# Reshaping a nanobody against a Bacteroidota carrier domain

The surface this nanobody covers is a helical face and an adjoining loop on a carrier domain-containing protein from Bacteroidota. Arginines and a lysine give it a positive charge, while a tyrosine, a histidine and several aliphatic side chains offer places to pack.

Target sequence: MQHRKRIAIYRALRKLGVPRDEITLASKFNKDLHFDEKDWICLLFLVESRLNISIDDAEIHPSDSIRDFVQLIEMGSQQKSFKS

Starting nanobody: EVQLLESGGGLVQPGGSLRLSCAASGRTSSIALMAWFRQAPGKERELVSEIENGGSTSYADSVKGRFTISRDNSKNTLYLQMNSLKPEDTAVYYCNAAELAQDDVIEYWGQGTLVTVSS

The two are predicted to dock like this:
Amino acid sequence: MQHRKRIAIYRALRKLGVPRDEITLASKFNKDLHFDEKDWICLLFLVESRLNISIDDAEIHPSDSIRDFVQLIEMGSQQKSFKS
Amino acid sequence: EVQLLESGGGLVQPGGSLRLSCAASGRTSSIALMAWFRQAPGKERELVSEIENGGSTSYADSVKGRFTISRDNSKNTLYLQMNSLKPEDTAVYYCNAAELAQDDVIEYWGQGTLVTVSS
């Protein structure tokens, strides 16, 4: 399960055009990847759709790293699925 | 394409140690994540450990403190050092690699190496 979630996140980042060299756990969405509001909307959509989960935008912080986002998905979103 | 070849499996007594190797060949420069999985008889394949590009590691609870994953980038080889082996560790161990492709992630699997822990 955790492996599948990491793969889904990395796939979403590649679909958004994040360079391979920038996909590291230390990379920060604002400072390193320069994510704007559209990038976040697309990332959340891709991850939510692939994993069939719901992510609360309020849990996303501008200074988050890829590690922070991975941890959010792997550890904090376990029971928020809405069947159907 | 990426090819993965495991080695190092065998028969060992409880409390013993083994070191598994997985040699990666082909287009290995875009591999972002490598992992060991195992499948015991009658059970589903499970994640044992993984290592990301840059060195960050994680482990299943059942192997924490006993197993160590590592990667030698110069040889494109993944390792699993298994210490304090238990009969419950008996399984076929599979190497897995995730390649960051153009707009997707592609996973590759080895053919597996058998580890048997028995007196």
């Amino acid at each position: 399960m955790q492996h599948r979630k990491r793969i889904a996140i990395y796939r979403a980042l590649r679909k958004l055009g994040v360079p391979r060299d920038e996909i590291t756990l230390a990379s920060k969405f604002n400072k390193d990847l320069h994510f704007d509001e559209k990038d976040w909307i697309c990332l959340l959509f891709l991850v939510e759709s692939r994993l069939n989960i719901s992510i609360d935008d309020a849990e996303i912080h501008p200074s988050d790293s890829i590690r922070d986002f991975v941890q959010l998905i792997e550890m904090g979103s376990q029971q928020k699925s809405f069947k159907s | 394409e990426v090819q993965l070849l495991e080695s190092g499996g065998g028969l060992v007594q409880p409390g013993g140690s083994l070191r598994l190797s997985c040699a990666a060949s082909g287009r290995t420069s875009s591999i972002a994540l490598m992992a060991w999985f195992r499948q015991a008889p009658g059970k589903e394949r499970e994640l044992v450990s993984e290592i990301e590009n840059g060195g960050s590691t994680s482990y299943a609870d059942s192997v924490k403190g006993r197993f160590t994953i590592s990667r030698d980038n110069s040889k494109n080889t993944l390792y699993l050092q298994m210490n304090s082996l238990k009969p419950e560790d008996t399984a076929v161990y599979y190497c897995n690699a995730a390649e960051l492709a153009q707009d997707d992630v592609i996973e590759y699997w080895g053919q597996g190496t058998l580890v048997t822990v028995s007196s």

Both chains are numbered sequentially, without an antibody numbering scheme. The binder's CDR3 lies along target Ile7, Tyr10, Arg11, Arg14 and Lys15 and reaches Arg20 and Ile23. Its CDR2 meets target Arg6 and Tyr10, while several binder residues gather around target His3.

Every structure and every effect on binding here is a computed prediction, with nothing measured. Each variant is compared with the parent sequence, the best design up to that point, and all substitutions are in the binder.

## N96D and L100Y

In CDR3, Asn96 grazes target His3. Leu100 rests against target Tyr10, Arg14, Arg20 and Ile23, and its backbone hydrogen-bonds to Arg20. Under N96D and L100Y, predicted binding is far worse, and no reliable pose emerges. The new charge or the bulkier ring could be responsible, but the pair cannot be separated.

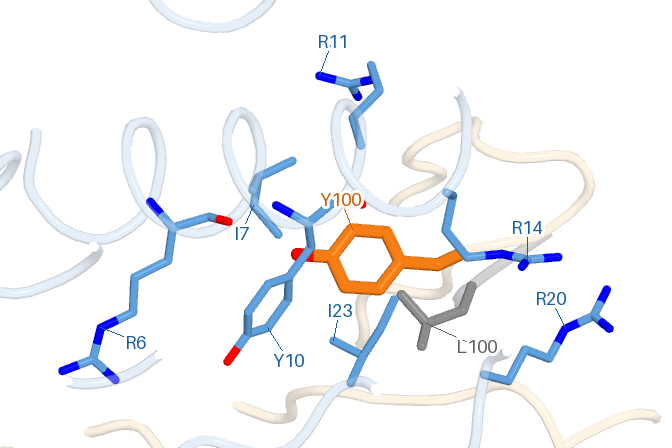
L100Y laid onto the parent's pose near target Tyr10, Arg14, Arg20 and Ile23, with the old side chain gray, the new one orange and target residues blue. Here and below, any dashes link polar atoms that lie close in one sampled model; only those that persist from model to model count as bonds in the text.

## L100F and D104W

This variant puts aromatics at Leu100 and at CDR3's Asp104, which forms a salt bridge with target Arg11. With L100F and D104W, the binder is expected to bind much less avidly. Its placement becomes uncertain. Tryptophan cannot keep the salt bridge, and either ring might crowd the helix.

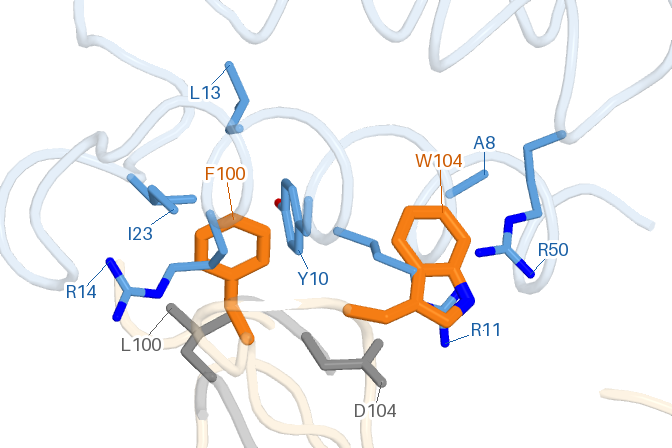
L100F and D104W laid onto the parent's pose near target Tyr10, Arg11, Arg14 and Ile23.

## S58W

Ser58, in CDR2, has no steady contact with the target. Predicted binding under S58W is essentially preserved, so the parent stays. The tryptophan lies against target Gln2 and hydrogen-bonds to it, which suggests that an added contact at this edge need not be worth much.

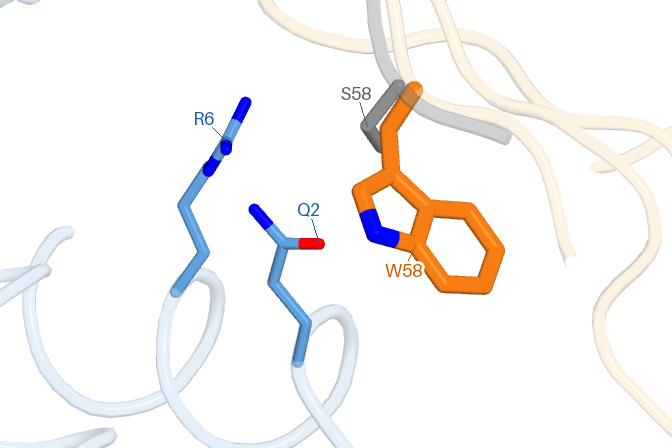
S58W with target Gln2 and Arg6.

## E52T

CDR2's Glu52 forms a salt bridge with target Arg6, hydrogen-bonds to Tyr10, and nestles against Tyr10 and Leu25. The E52T variant is modelled as a worse binder than the parent, with no dependable pose. Threonine is short and neutral, so it probably lacks both the reach and the charge for this job.

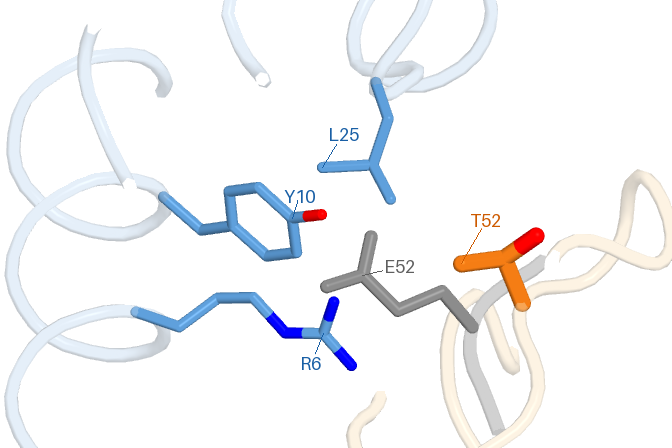
E52T with target Arg6, Tyr10 and Leu25.

## S58G

Here Ser58, still without a lasting target contact, loses its side chain. Under S58G, computed binding is about the same, and the parent is retained. Glycine makes no steady contact either, so the serine appears to contribute little.

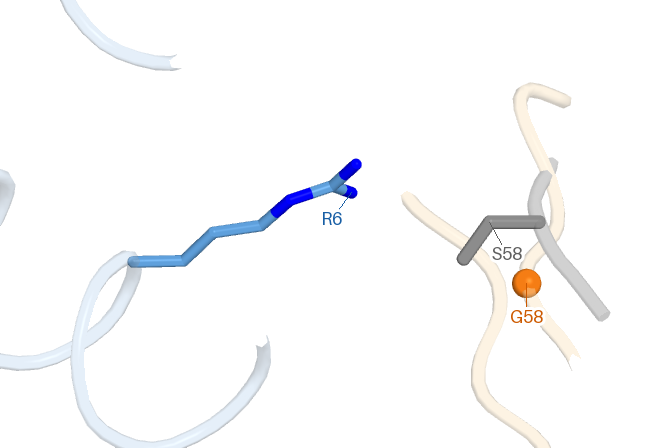
S58G with target Arg6.

## S30W

Ser30, in CDR1, only brushes target Arg20. With S30W, the binder is predicted to bind more avidly, and this variant becomes the parent. The tryptophan settles against target Arg20 and Asp21, although binder Leu100 loses its contact with target Arg14. A broad indole suits the flat guanidinium and aliphatic stem of an arginine, which may explain the gain.

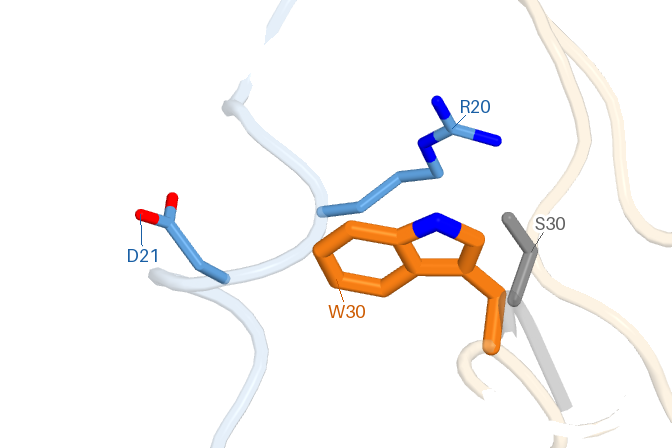
S30W with target Arg20 and Asp21.

## L33D

CDR1's Leu33 leans on target His3. Binding under L33D is predicted to be severely impaired, and the binder finds no convincing position. Although the target face is positive, this spot probably needs nonpolar packing, and burying a carboxylate carries a cost.

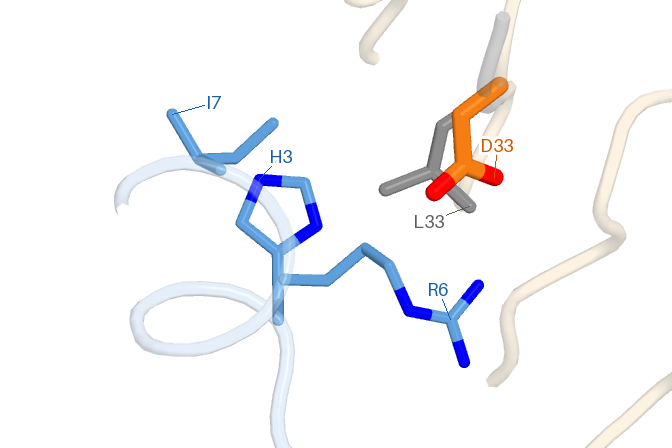
L33D laid onto the parent's pose near target His3, Arg6 and Ile7.

## A101L

Ala101, in CDR3, makes a backbone hydrogen bond to target Arg14. The A101L variant comes out as a far worse binder than the parent in the prediction. That hydrogen bond survives, but the salt bridge from binder Glu52 to target Arg6 disappears. The larger side chain may shift how the binder sits, though the local contacts do not explain the drop.

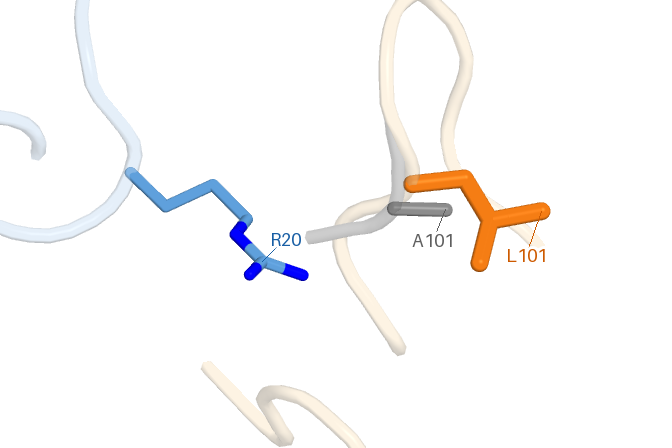
A101L with target Arg20.

## A35V and L100I

Ala35, in CDR1, lightly touches target His3. Leu100 now contacts target Tyr10, Arg20 and Ile23 and keeps its backbone bond to Arg20. Under A35V and L100I, modelled binding is far worse, without a trustworthy pose. Both substitutions branch the side chain close to the backbone, and this variant alone cannot assign the blame.

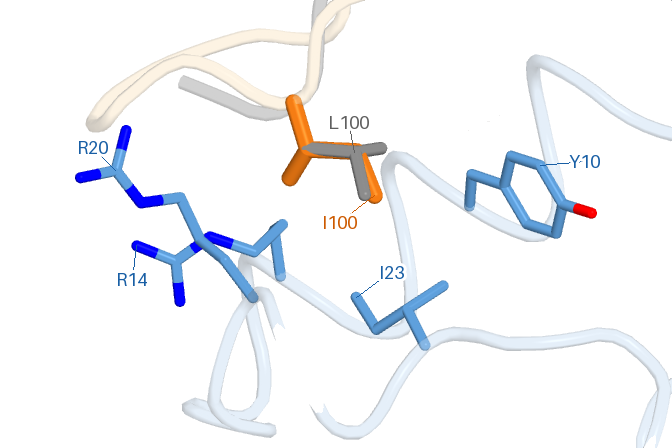
L100I, from the variant that also carries A35V, with target Tyr10, Arg14, Arg20 and Ile23.

## L100I

This variant changes only Leu100, with those same contacts, to its isomer. With L100I, the binder is expected to bind far less avidly. Isoleucine keeps target Arg20, Ile23 and the backbone bond, and trades Tyr10 for Arg14. So modest a change in contacts hardly explains the loss, but the loop may depend on leucine's exact shape.

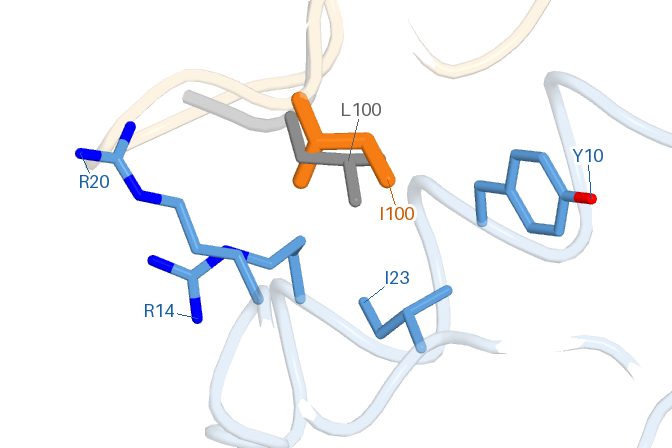
L100I with target Tyr10, Arg14, Arg20 and Ile23.

## A98S and D104I

In CDR3, Ala98 grazes target Ile7, while Asp104 lies against target Arg11 and pairs with its charge. Predicted binding under A98S and D104I is heavily impaired, and no clear pose forms. Losing the salt bridge is a plausible cause, but a new hydroxyl beside a nonpolar residue could also contribute.

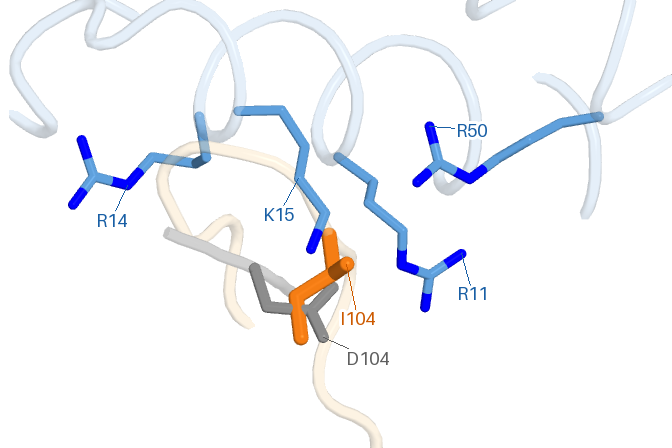
D104I laid onto the parent's pose near target Arg11, Arg14 and Lys15.

## D104E

Here Asp104, the partner of target Arg11, grows by one methylene and keeps its charge. The D104E variant is computed to be a worse binder than the parent. Glutamate makes no steady target contact. Charge alone seems insufficient, and aspartate's shorter reach probably places the carboxylate where the arginine can use it.

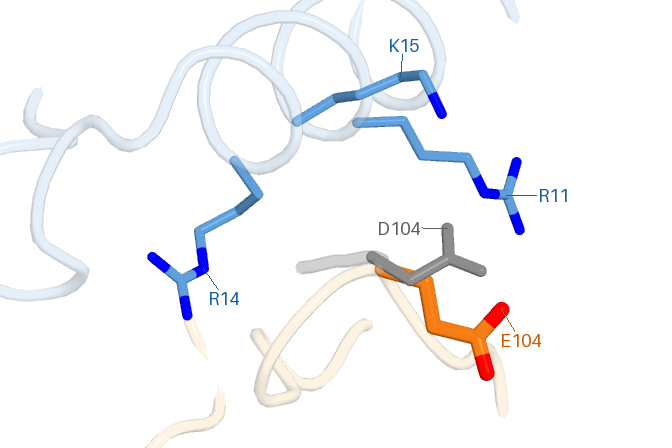
D104E with target Arg11, Arg14 and Lys15.

## D103R

CDR3's Asp103 hydrogen-bonds through its backbone to target Lys15. Under D103R, predicted binding is far worse, and the pose is unresolved. A long, positive side chain is likely a poor neighbour for target Arg11, Arg14 and Lys15, through bulk, repulsion or both.

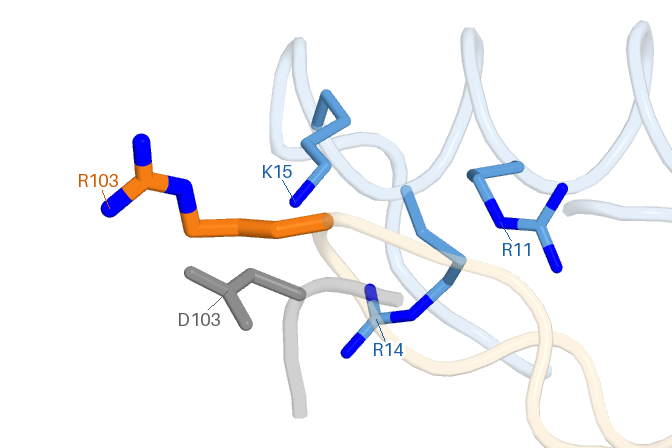
D103R laid onto the parent's pose near target Arg11, Arg14 and Lys15.

## E50L

In the current parent, CDR2's Glu50 hydrogen-bonds to target His3. With E50L, the binder is predicted to bind more avidly, and the substitution is carried forward. Leucine rests against target His3 and Arg6.

Other contacts rearrange. Binder Leu33 moves from target His3 to Ile7 and Tyr10, and binder Ser58 gains a hydrogen bond to target Gln2. Binder Leu100 lets go of target Tyr10, and binder Glu107 loses its hydrogen bond to target His3. Replacing a partly buried charge with a nonpolar group may let the surfaces fit more comfortably.

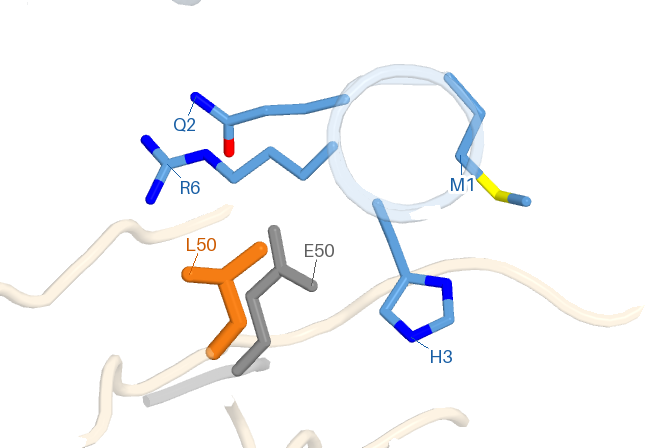
E50L with target Met1, Gln2, His3 and Arg6.

## S58E and D103G

Ser58 now hydrogen-bonds to target Gln2, and Asp103 still has its backbone bond to target Lys15. Modelled binding under S58E and D103G is improved, and both enter the parent sequence.

Glu58 lies against target Met1 and forms a salt bridge with Arg6, despite the like charge of target Glu74 nearby. Gly103 only skims target Arg14 and Lys15. Binder Leu33 adds contact with target Arg6, and binder Glu107 with target Ile7. Meanwhile, binder Leu50 leaves target His3, and binder Leu100 loses its backbone bond to target Arg20. The new salt bridge or a more flexible CDR3 could explain the gain, but neither substitution is tested alone.

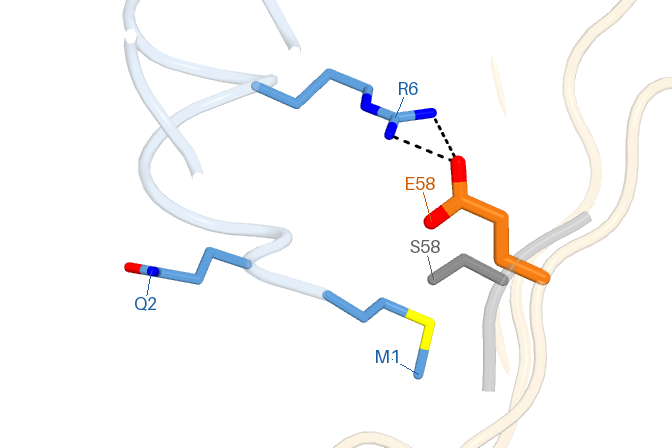
S58E, from the variant that also carries D103G, with target Met1, Gln2 and Arg6.

## G103M

Gly103 makes only glancing contact with target Arg14 and Lys15. The G103M variant is predicted to be a much worse binder than the parent, with no settled pose. Methionine is neutral yet fares poorly, as arginine does, so this turn may disfavor long side chains even without a positive charge.

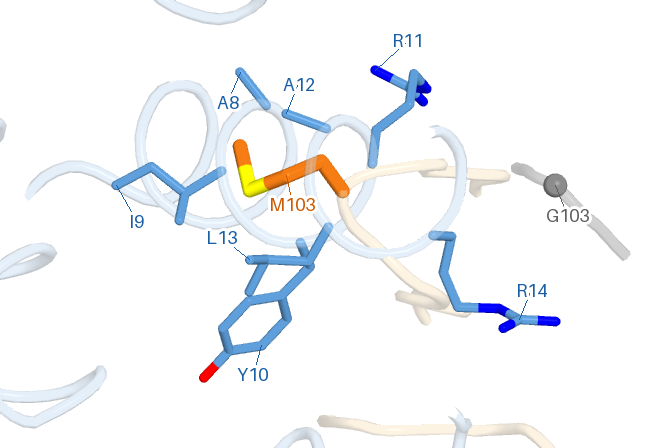
G103M laid onto the parent's pose near target Tyr10, Arg11 and Arg14.

## A35I

Ala35 still sits just within reach of target His3. Under A35I, computed binding is far worse, and the complex has no reliable arrangement. Isoleucine probably needs more room than there is near the histidine or within the nanobody's own fold.

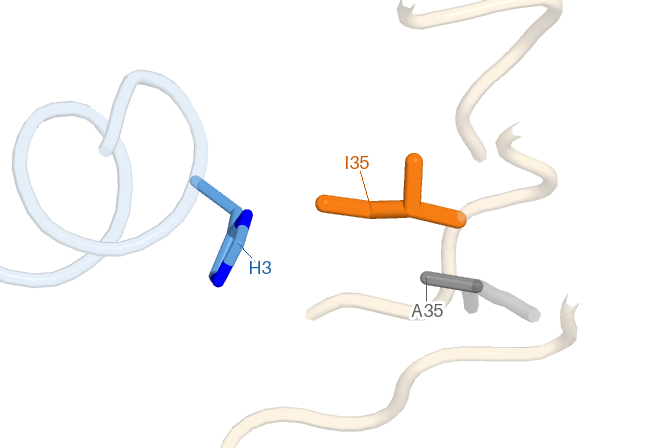
A35I with target His3.

## A35V

Valine is a smaller step up from Ala35 at the same light contact with target His3. With A35V, the binder is expected to bind far less avidly, again without a credible pose. This substitution is damaging even without L100I, which suggests that the position has little space for a branched side chain.

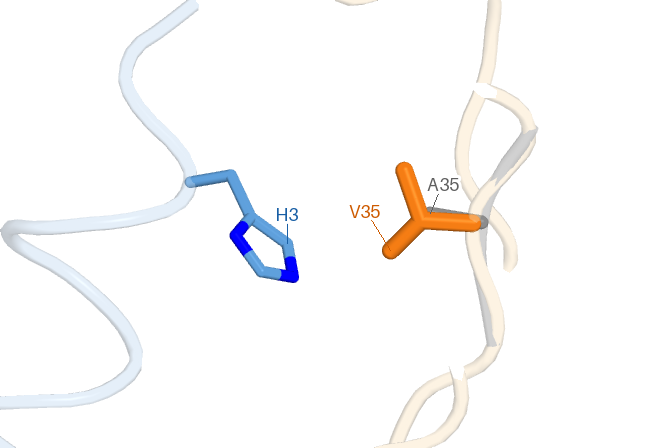
A35V laid onto the parent's pose near target His3.

## The best design

The best design carries S30W, E50L, S58E and D103G. It is predicted to bind far better than the starting nanobody, and its interface is modelled with confidence.

Final sequence: EVQLLESGGGLVQPGGSLRLSCAASGRTSWIALMAWFRQAPGKERELVSLIENGGSTEYADSVKGRFTISRDNSKNTLYLQMNSLKPEDTAVYYCNAAELAQGDVIEYWGQGTLVTVSS

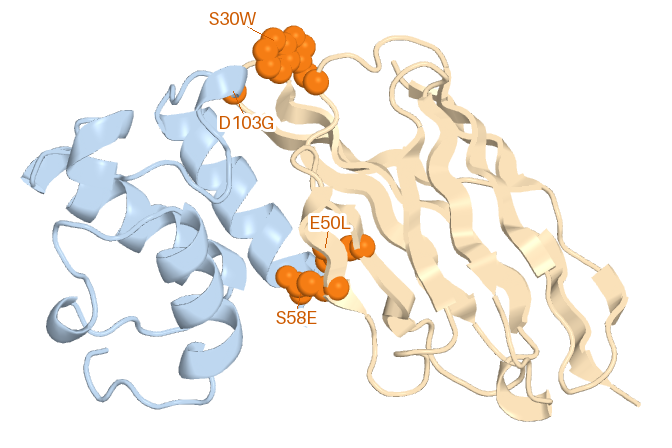
The final complex, with the target pale blue, the binder pale orange and the side chains that differ from the start as orange spheres.

## What this target wants

The predictions favor well-placed acids around nonpolar packing. Binder Glu52 engages target Arg6 and Tyr10, and binder Asp104 pairs with target Arg11, where even glutamate is a poorer fit. Binder Glu58 also reaches target Arg6, though its benefit is seen only together with Gly103.

For packing, the predictions favor a broad aromatic at binder position 30, against target Arg20 and Asp21, and leucine at three sites. Binder Leu33 covers target Arg6, Ile7 and Tyr10, binder Leu50 ends up against target Met1, and binder Leu100 meets target Arg14, Arg20 and Ile23. Binder Val105, never varied, lies against target Tyr10 and Arg11, while binder Phe37, Leu47 and Asn96 surround target His3.

They also favor small residues in the binder, with alanine at 35 and 101 and no long side chain at 103. The changes to avoid are extra bulk at those sites, an acid at 33, isoleucine at 100, and giving up Glu52 or Asp104. Positive as this surface is, an acid seems to help only where it can reach a suitable partner.